# Nanobody changes against a Rhodospirillales cell wall hydrolase

The target is a cell wall hydrolase from Rhodospirillales; the sequence shown may be one domain of it.

Target sequence: MKHTAADADTLARTVFGEARGEKREGQTAVAWVIRNRVEMDLGNDGKPDWWGEGIQGVCKKPGQFSCWLKSDRNARIIQAVTIDHPVFRQCLLVADDVLRNAVADPTIGATHYHHHAIKPAWIKGATVTRRIGAHIFSRA

Starting nanobody: EVQLVESGGGLVQAGGSLRLSCAASGSIAGSNLTGWYRQAPGKQRVVVASIRSSGETVYSNSVKGRFTISRDNAKNTVYLQMNSLKPEDTAVYYCWLIDPYMVLYWGQGTQVTVSS

Predicted complex (target, then binder):
């Protein structure tokens, strides 16, 4: 998809906050969920989107990824981390691969995910597509 | 071990152009990703542009359309052509490279100063 260097950076930081403990496929899956949300929102004639606008909006929309909330412990971590961190380097390459179509969507069009140990309220209305690492991916 | 040496920085008037070079001591043909960051006084390093070994490029919005990143694998050099320079482009510009073994290398930086 069309993107900027800042978009790749923001996506990488979101993946780092959400999936830094996952293997590359799990990180790829989280990045693809975010991309799927961005592309779903673009289907509305450029009007305001439920997920937020673009990579920046989707990643930073309040309530979507707690790692961007100022009160969250991870907020300082994901904003301070640099490519000097080996796991963040992997998240950056994963984000770049996803944004440039270098890797296929492993989630089968998922727009949601949750940790397998949690049963979220929204799961009742969702279609589970895949489990990858510690996460269960769903279309809703 | 790869060493990166930036050059081409300097003082330029607004609207002018500079070309930065980043010479690597080893082959860059196999690198996963390389690019440029910049750091303005008192601020954190921010992304400027990156380029893959495949030649695909990505730019920050603040420089898109004005700056062009390129690489010459035969010369082991990455370039940043900077046109239509503005005072807000004033910063130390750092070259970086991630090799096939995921090892990160940084250059020492080159100062770019854009006066009005």
């Amino acid at each position: 998809m069309k993107h900027t260097a800042a978009d790749a950076d923001t996506l990488a930081r979101t993946v780092f906050g959400e999936a830094r403990g996952e293997k590359r496929e799990g990180q790829t899956a989280v990045a693809w969920v975010i991309r799927n949300r961005v592309e779903m929102d673009l289907g509305n004639d450029g009007k305001p989107d439920w997920w937020g606008e673009g990579i920046q909006g989707v990643c930073k929309k309040p309530g979507q990824f707690s790692c961007w909330l100022k009160s969250d412990r991870n907020a300082r971590i994901i904003q301070a981390v640099t490519i000097d961190h080996p796991v963040f380097r992997q998240c950056l390459l994963v984000a770049d691969d996803v944004l440039r179509n270098a890797v296929a969507d492993p989630t089968i069009g998922a727009t949601h995910y949750h940790h397998h140990a949690i049963k979220p309220a929204w799961i009742k209305g969702a279609t589970v597509t895949r489990r990858i690492g510690a996460h269960i991916f769903s279309r809703a | 071990e790869v060493q990166l040496v930036e050059s081409g920085g300097g003082l330029v008037q607004a609207g002018g152009s500079l070309r930065l070079s980043c010479a690597a001591s080893g082959s860059i043909a196999g690198s996963n990703l390389t690019g440029w960051y910049r750091q303005a006084p008192g601020k954190q390093r921010v992304v400027v542009a990156s380029i893959r070994s495949s030649g695909e490029t990505v730019y920050s919005n603040s420089v898109k359309g004005r700056f062009t990143i390129s690489r010459d694998n035969a010369k082991n050099t990455v370039y940043l052509q900077m046109n239509s320079l503005k005072p807000e482009d004033t910063a130390v510009y750092y070259c970086w490279l991630i090799d096939p073994y995921m090892v990160l290398y940084w250059g020492q930086g080159t100062q770019v100063t854009v006066s009005s």

Every structure and every change in binding described here is computed, by a model that scores predicted interfaces, and none of it is measured.

## Asn32→Leu/Thr34→Met/Asp99→Gly/Met102→Leu

Per the run, Asn32→Leu/Thr34→Met/Asp99→Gly/Met102→Leu appears to be neutral for predicted binding, so the starting design stays the baseline. Residues are counted straight along each chain. The first two changes sit in the binder's CDR1 and swap polar side chains for nonpolar ones. The other two sit in CDR3, where one removes a negative charge and the other trades one nonpolar side chain for another. The model can't place the binder reliably on the target before or after, so there are no dependable contacts to explain the result.

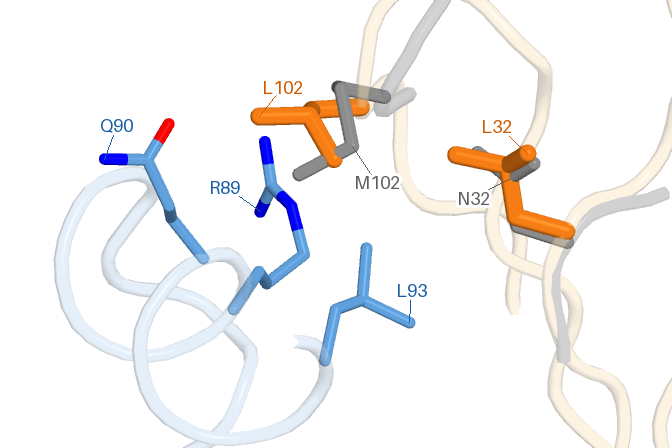
Close-up of Met102→Leu and Asn32→Leu, with the old side chains gray, the new ones orange and the target's Arg89, Gln90 and Leu93 blue. In every panel, a dashed line is a polar contact in that particular model; a bond that most other predictions lack is treated as absent in the text.

## Asn32→Glu/Ser54→Gly/Glu56→Gln/Leu104→Phe

Asn32→Glu/Ser54→Gly/Glu56→Gln/Leu104→Phe, predicted call: worse. The baseline is unchanged. This mutant adds a negative charge in CDR1, removes a side chain and a charge in CDR2, and puts an aromatic ring in CDR3. Neither the baseline nor the mutant has a trustworthy predicted pose, so the contacts can't say which of the four changes does the harm.

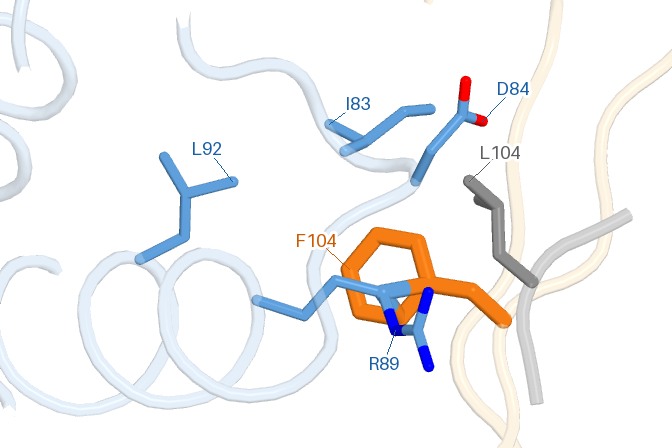
Close-up of Leu104→Phe, with the target's Ile83, Arg89, Asp84 and Leu92 drawn.

## Val58→Leu

With Val58→Leu in place, predicted binding rises, and the mutant becomes the new baseline. Position 58 is in CDR2. As valine it has no reliable contact, because the starting pose itself is uncertain. As leucine it rests against the target's Ala5 and Ala6, in a pose the model now trusts. Leucine branches further from the backbone than valine does, and that shape may suit this small, nonpolar patch.

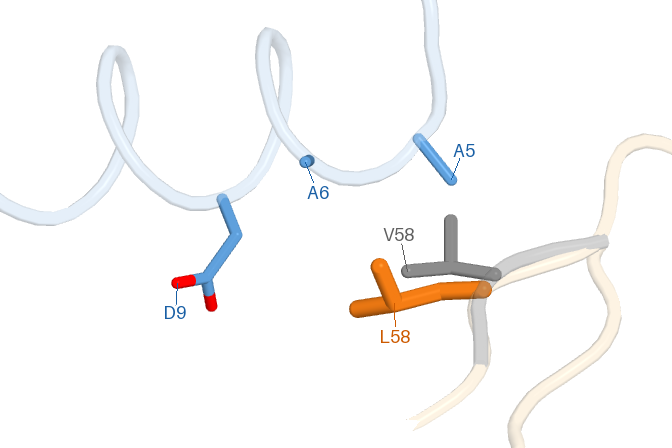
Close-up of Val58→Leu, the old binder laid onto the new pose, with the target's Ala5, Ala6 and Asp9 drawn.

## Arg52→Tyr/Ser54→Thr/Leu104→Ala

Annotation for the binder: Arg52→Tyr/Ser54→Thr/Leu104→Ala is predicted to make it bind the target worse, so the baseline stays. In the baseline, Arg52 in CDR2 forms a salt bridge with the target's Asp96, and Leu104 in CDR3 lies against the target's Ile83 and Arg89. Ser54 has no lasting contact. The mutant has no dependable pose. A likely reason is that tyrosine can't replace arginine's positive charge and alanine offers much less nonpolar surface than leucine, but the three changes can't be separated.

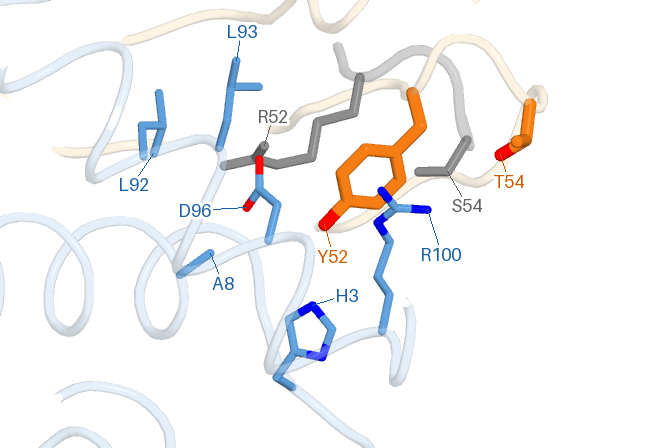
Close-up of Arg52→Tyr and Ser54→Thr, with the target's His3, Ala8, Leu92, Leu93, Asp96 and Arg100 drawn.

## Leu33→Val/Arg52→Tyr/Leu58→Val/Leu104→Val

In silico, the affinity of the Leu33→Val/Arg52→Tyr/Leu58→Val/Leu104→Val mutant declines sharply relative to the baseline, which is kept. Leu33, in CDR1, only grazes the target's Leu92, so there is little to lose there. The other three positions hold real contacts: Arg52 with Asp96, Leu58 with Ala5 and Ala6, and Leu104 with Ile83 and Arg89. The model no longer places the mutant with confidence. Losing the arginine's charge while trimming several nonpolar side chains may account for the large drop, though no single change can be blamed.

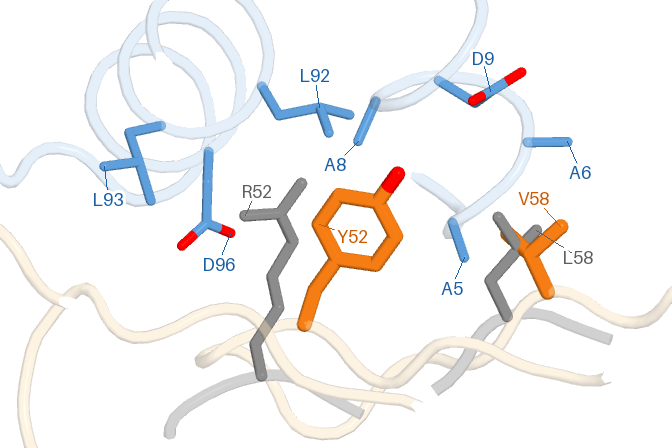
Close-up of Arg52→Tyr and Leu58→Val, with the target's Ala5, Ala6, Ala8, Asp9, Leu92, Leu93 and Asp96 drawn.

## Asn32→Glu

Applied to the baseline, Asn32→Glu is predicted to be binding-neutral, and it is not carried forward. Asn32 has no lasting contact, while Glu32 lies against the target's Leu93. The binder also shifts. Leu33 now reaches Leu93, and Arg52 gains a salt bridge with Asp97 and contact with Arg100. In exchange, Leu58 loses Ala6 and Ile98 loses Ile83. The gains and losses may simply cancel.

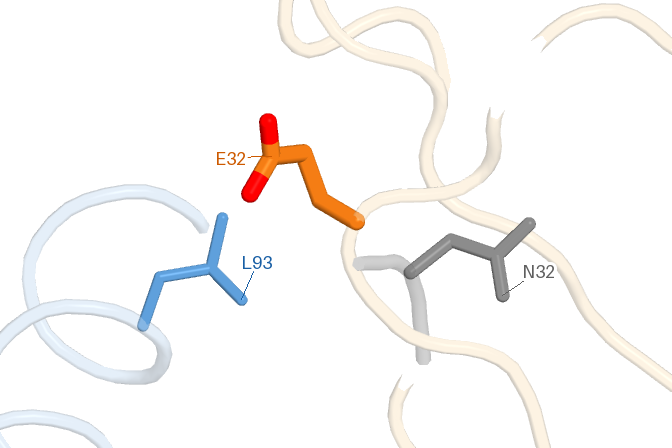
Close-up of Asn32→Glu, with the target's Leu93 drawn.

## Ile98→Phe

Per the run, Ile98→Phe appears to compromise binding badly, and the baseline stays. Ile98 is in CDR3, where it sits against the target's Ile83 and the side chain of Arg89. With phenylalanine there, the model finds no reliable pose. Since this is the only change, the predicted loss belongs to it. Both side chains are nonpolar, so the likelier problem is the size of the aromatic ring.

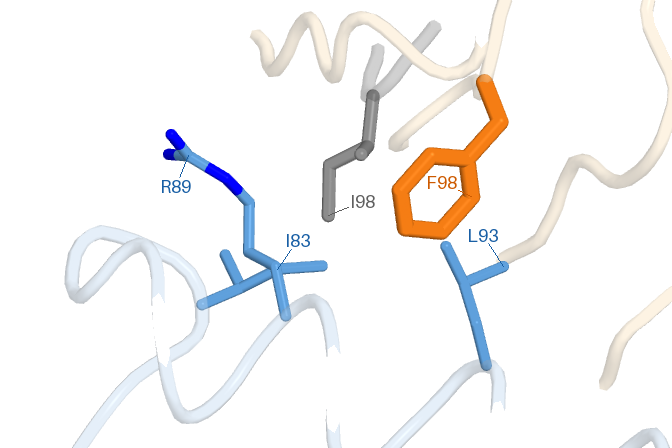
Close-up of Ile98→Phe, with the target's Ile83, Arg89 and Leu93 drawn.

## Leu58→Ile

Leu58→Ile, predicted call: worse. The baseline keeps Leu58, which touches the target's Ala5 and Ala6; the isoleucine mutant has no pose worth trusting. The two side chains have the same atoms and are equally nonpolar, so the difference probably lies in shape, as isoleucine branches right next to the backbone.

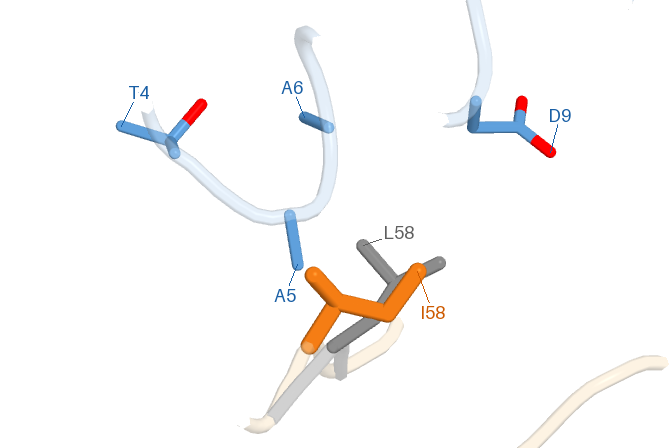
Close-up of Leu58→Ile, the mutant laid onto the earlier design's pose, with the target's Thr4, Ala5, Ala6 and Asp9 drawn.

## Leu104→Phe

With Leu104→Phe in place, predicted binding falls a long way, and the baseline stands. Leu104 in CDR3 covers the target's Ile83 and Arg89, and the mutant's pose is unreliable. As a lone change, it takes the whole predicted loss. Phenylalanine is nonpolar too, so its larger, flat ring is the more probable obstacle.

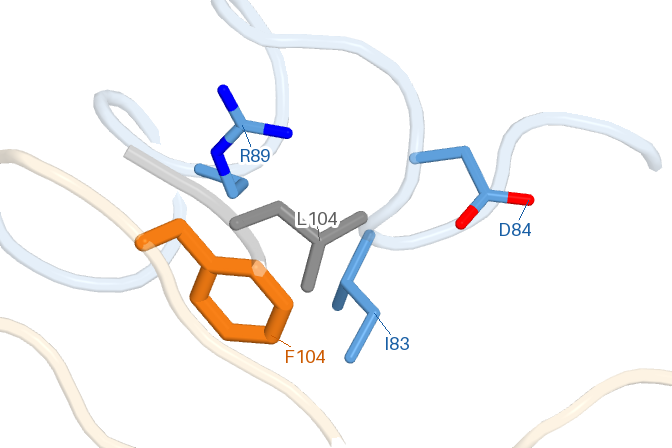
Close-up of Leu104→Phe, with the target's Ile83, Asp84 and Arg89 drawn.

## Leu33→Met/Glu56→Asp/Leu58→Val

Annotation for the binder: Leu33→Met/Glu56→Asp/Leu58→Val is predicted to make it bind the target better, and this mutant is the new baseline. Met33 rests on the target's Leu93 and Asp96, where Leu33 only brushed Leu92. Glu56 had a hydrogen bond to His3 but sat near the like-charged Asp96; Asp56 instead forms a salt bridge with Arg100. Val58 touches His3, Thr4 and Ala5.

The whole pose shifts as well. Arg52 gains a salt bridge with Asp97 and contact with Arg100, and Ser54 gains a hydrogen bond to Arg100, while Ile98 loses Ile83. Better charge pairing is a reasonable explanation, but the three changes arrive together and none can claim the gain.

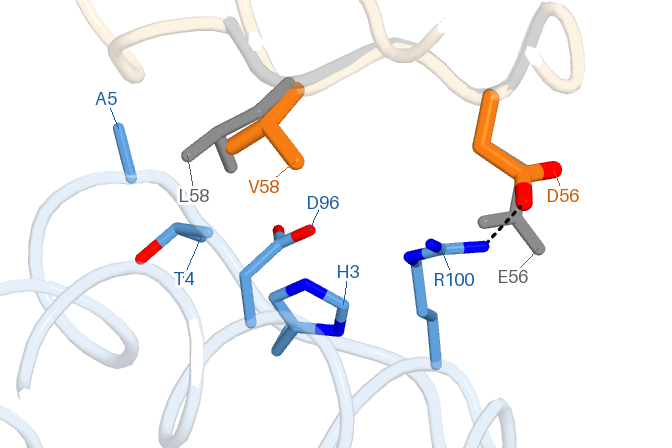
Close-up of Leu58→Val and Glu56→Asp, the old binder laid onto the new pose, with the target's His3, Thr4, Ala5, Asp96 and Arg100 drawn.

## Tyr101→Gly

In silico, the affinity of the Tyr101→Gly mutant improves over the baseline, and it takes over as the baseline. Position 101 is in CDR3, and neither the tyrosine nor the glycine has a lasting contact with the target. The change swaps a large aromatic side chain for none at all. The contacts don't explain why that helps.

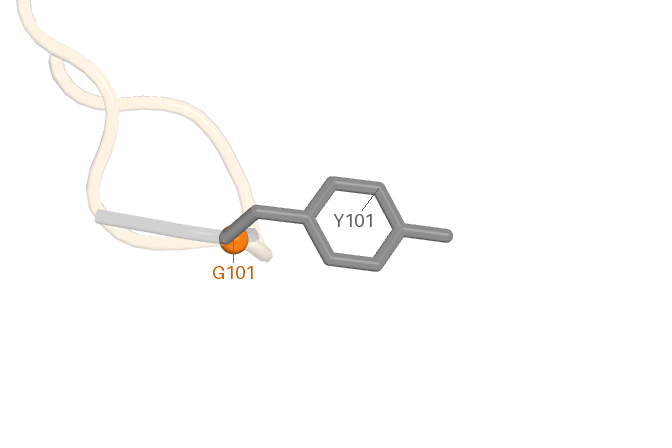
Close-up of Tyr101→Gly, with no target residue close enough to be drawn.

## Asn32→Glu/Trp96→Phe/Met102→Leu/Val103→Asn

Applied to the baseline, Asn32→Glu/Trp96→Phe/Met102→Leu/Val103→Asn is predicted to favor binding, and the mutant is carried forward. The contacts hardly move. Position 32 touches the target's Leu93 as either residue, and position 96, in CDR3, meets Ile83 as either aromatic. Residue 102 keeps its backbone hydrogen bond to Arg89 and its contact with Gln90, but leucine gives up methionine's contacts with Arg89 and Leu93. Asn103 gains only a faint touch on Arg89. Nothing here clearly accounts for the improvement, and the four changes can't be ranked.

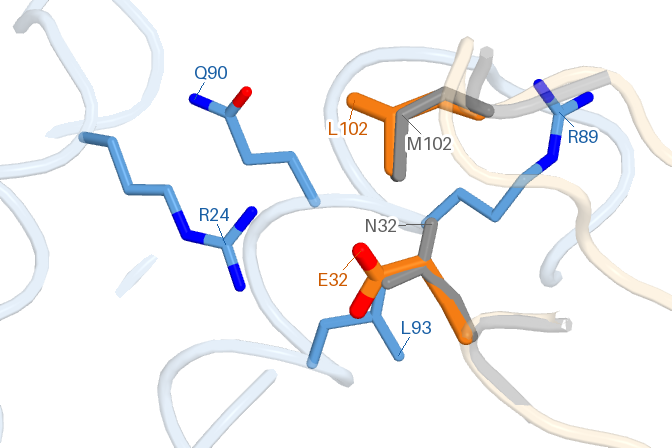
Close-up of Met102→Leu and Asn32→Glu, with the target's Arg24, Arg89, Gln90 and Leu93 drawn.

## Ser54→Glu/Asp56→Gln/Val58→Leu/Tyr59→Trp

Per the run, Ser54→Glu/Asp56→Gln/Val58→Leu/Tyr59→Trp appears to compromise binding, so the baseline stays. All four changes are in CDR2. Glu54 turns a hydrogen bond with the target's Arg100 into a salt bridge, while Gln56 does the reverse, keeping a hydrogen bond but losing its charge pairing. Leu58 holds the same contacts as Val58, and residue 59 keeps its backbone-to-backbone hydrogen bond with Ala5. Met33 loses Asp96. Moving the negative charge from 56 to 54 may be part of the trouble, but the mutant doesn't isolate it.

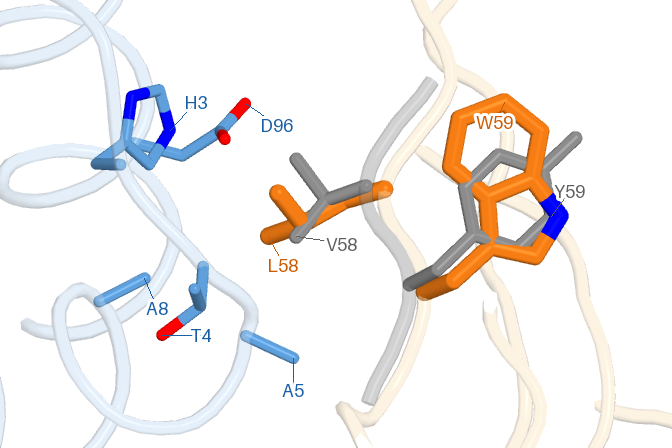
Close-up of Val58→Leu and Tyr59→Trp, with the target's His3, Thr4, Ala5, Ala8 and Asp96 drawn.

## Ser54→Asn

Ser54→Asn, predicted call: no difference. The baseline is retained. Serine and asparagine are both small, polar and uncharged, and each makes a hydrogen bond to the target's Arg100, which probably explains the tie.

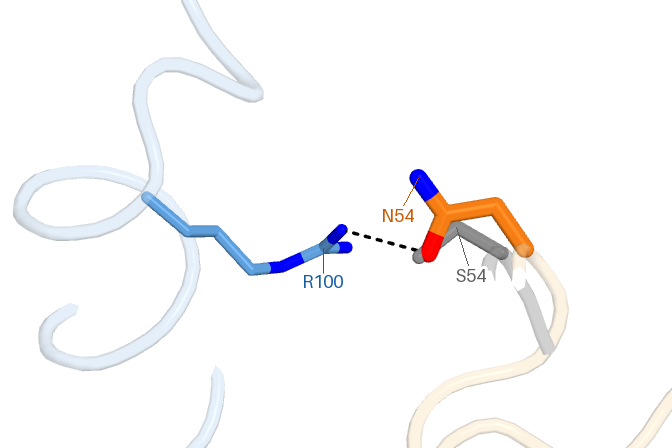
Close-up of Ser54→Asn, with the target's Arg100 drawn.

## Glu32→Asn/Asp56→Ala/Leu104→Phe

With Glu32→Asn/Asp56→Ala/Leu104→Phe in place, predicted binding falls steeply, and the baseline stays. Asn32 still touches the target's Leu93. Ala56 loses the salt bridge with Arg100 and makes only slight contact. Phe104 keeps Ile83 and Arg89 but drops Asp84. Nearby, the binder's Trp106 loses both its contact with Ile83 and its hydrogen bond to Asp84, although Arg45 gains a salt bridge with Asp84. The lost charge at 56 and the bulky ring at 104 may both contribute; Leu104→Phe alone was also predicted to be very damaging in an earlier baseline.

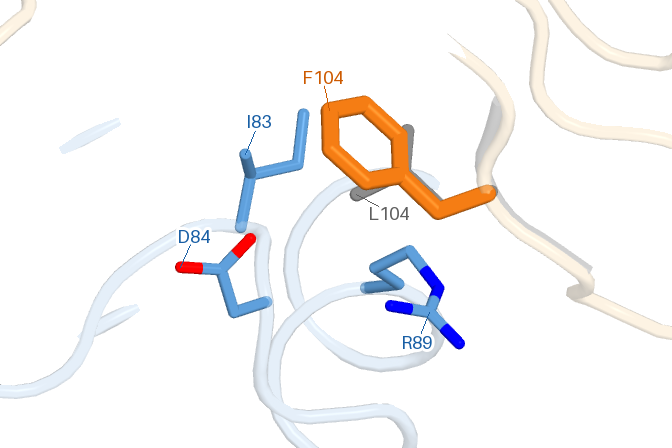
Close-up of Leu104→Phe, with the target's Ile83, Asp84 and Arg89 drawn.

## Arg52→Leu/Ser54→Glu/Ile98→Phe/Leu104→Ile

Annotation for the binder: Arg52→Leu/Ser54→Glu/Ile98→Phe/Leu104→Ile is predicted to make it bind the target far worse, and the baseline stays. Arg52 has salt bridges with the target's Asp96 and Asp97, despite lying near the like-charged Arg24 and Arg100. Leu52 still touches Asp96 and Arg100 but can't pair with the acids, a probable part of the loss. Glu54 forms a salt bridge with Arg100. Phe98 gains contacts with Ile83 and Leu93, yet the mutant still fares badly, while Ile104 loses Asp84. Met33 and Phe96 also lose contacts. The damage can't be divided among the four changes.

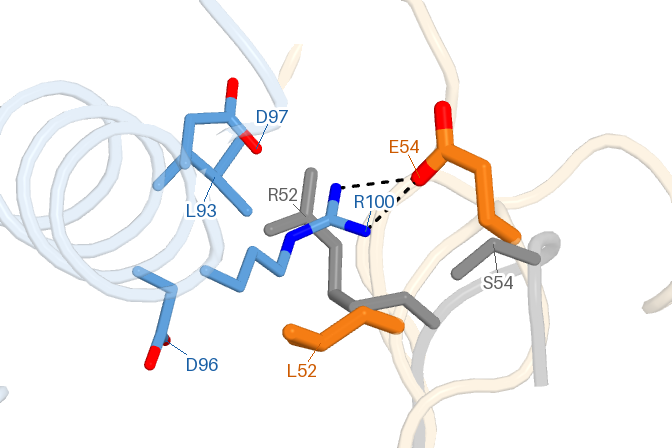
Close-up of Arg52→Leu and Ser54→Glu, with the target's Leu93, Asp96, Asp97 and Arg100 drawn.

## The best design

The best predicted design is the Asn32→Glu/Trp96→Phe/Met102→Leu/Val103→Asn mutant, built on the gains before it. It is predicted to bind far better than the starting nanobody, with a confidently modelled interface. Position 58 ends as valine, as it began.

Final nanobody: EVQLVESGGGLVQAGGSLRLSCAASGSIAGSEMTGWYRQAPGKQRVVVASIRSSGDTVYSNSVKGRFTISRDNAKNTVYLQMNSLKPEDTAVYYCFLIDPGLNLYWGQGTQVTVSS

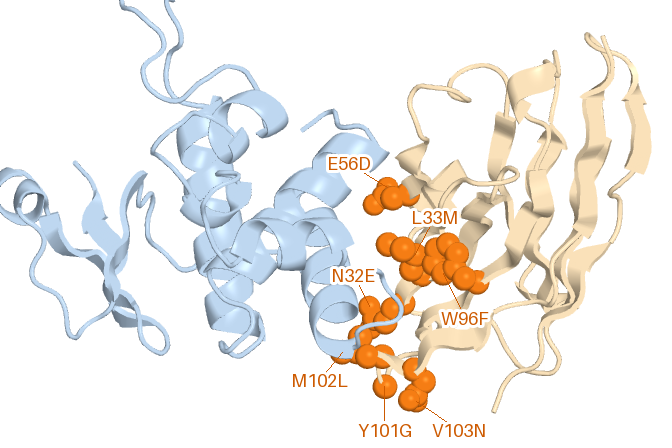
The whole final complex, with the target pale blue, the binder pale orange and the side chains that differ from the start shown as orange spheres.

## What this target wants from a binder

The predictions favor matching charges across CDR2. Position 52 wants a positive side chain facing the target's Asp96 and Asp97: every mutant that replaces Arg52 is predicted to be worse, though always alongside other changes. Position 56 seems to suit a short acid that pairs with Arg100, and the mutants that remove Asp56 lose ground, again in company. At 54, a small polar residue is enough, with serine and asparagine predicted to be equal.

In CDR3, positions 98 and 104 want compact, nonpolar side chains against Ile83 and Arg89. Phenylalanine is the thing to avoid, since it is predicted to be very harmful at either position even as a single change. Leucine is the best residue tried at 104; the smaller or reshaped alternatives appear only in losing combinations.

Position 58 depends on the pose. Leucine helps in the first trusted pose and isoleucine hurts there, while valine belongs to the later, better design. Methionine at 33 and a small aromatic at 96 fit the best interface, but neither was tested alone. Glycine at 101 is favored for reasons the contacts don't show.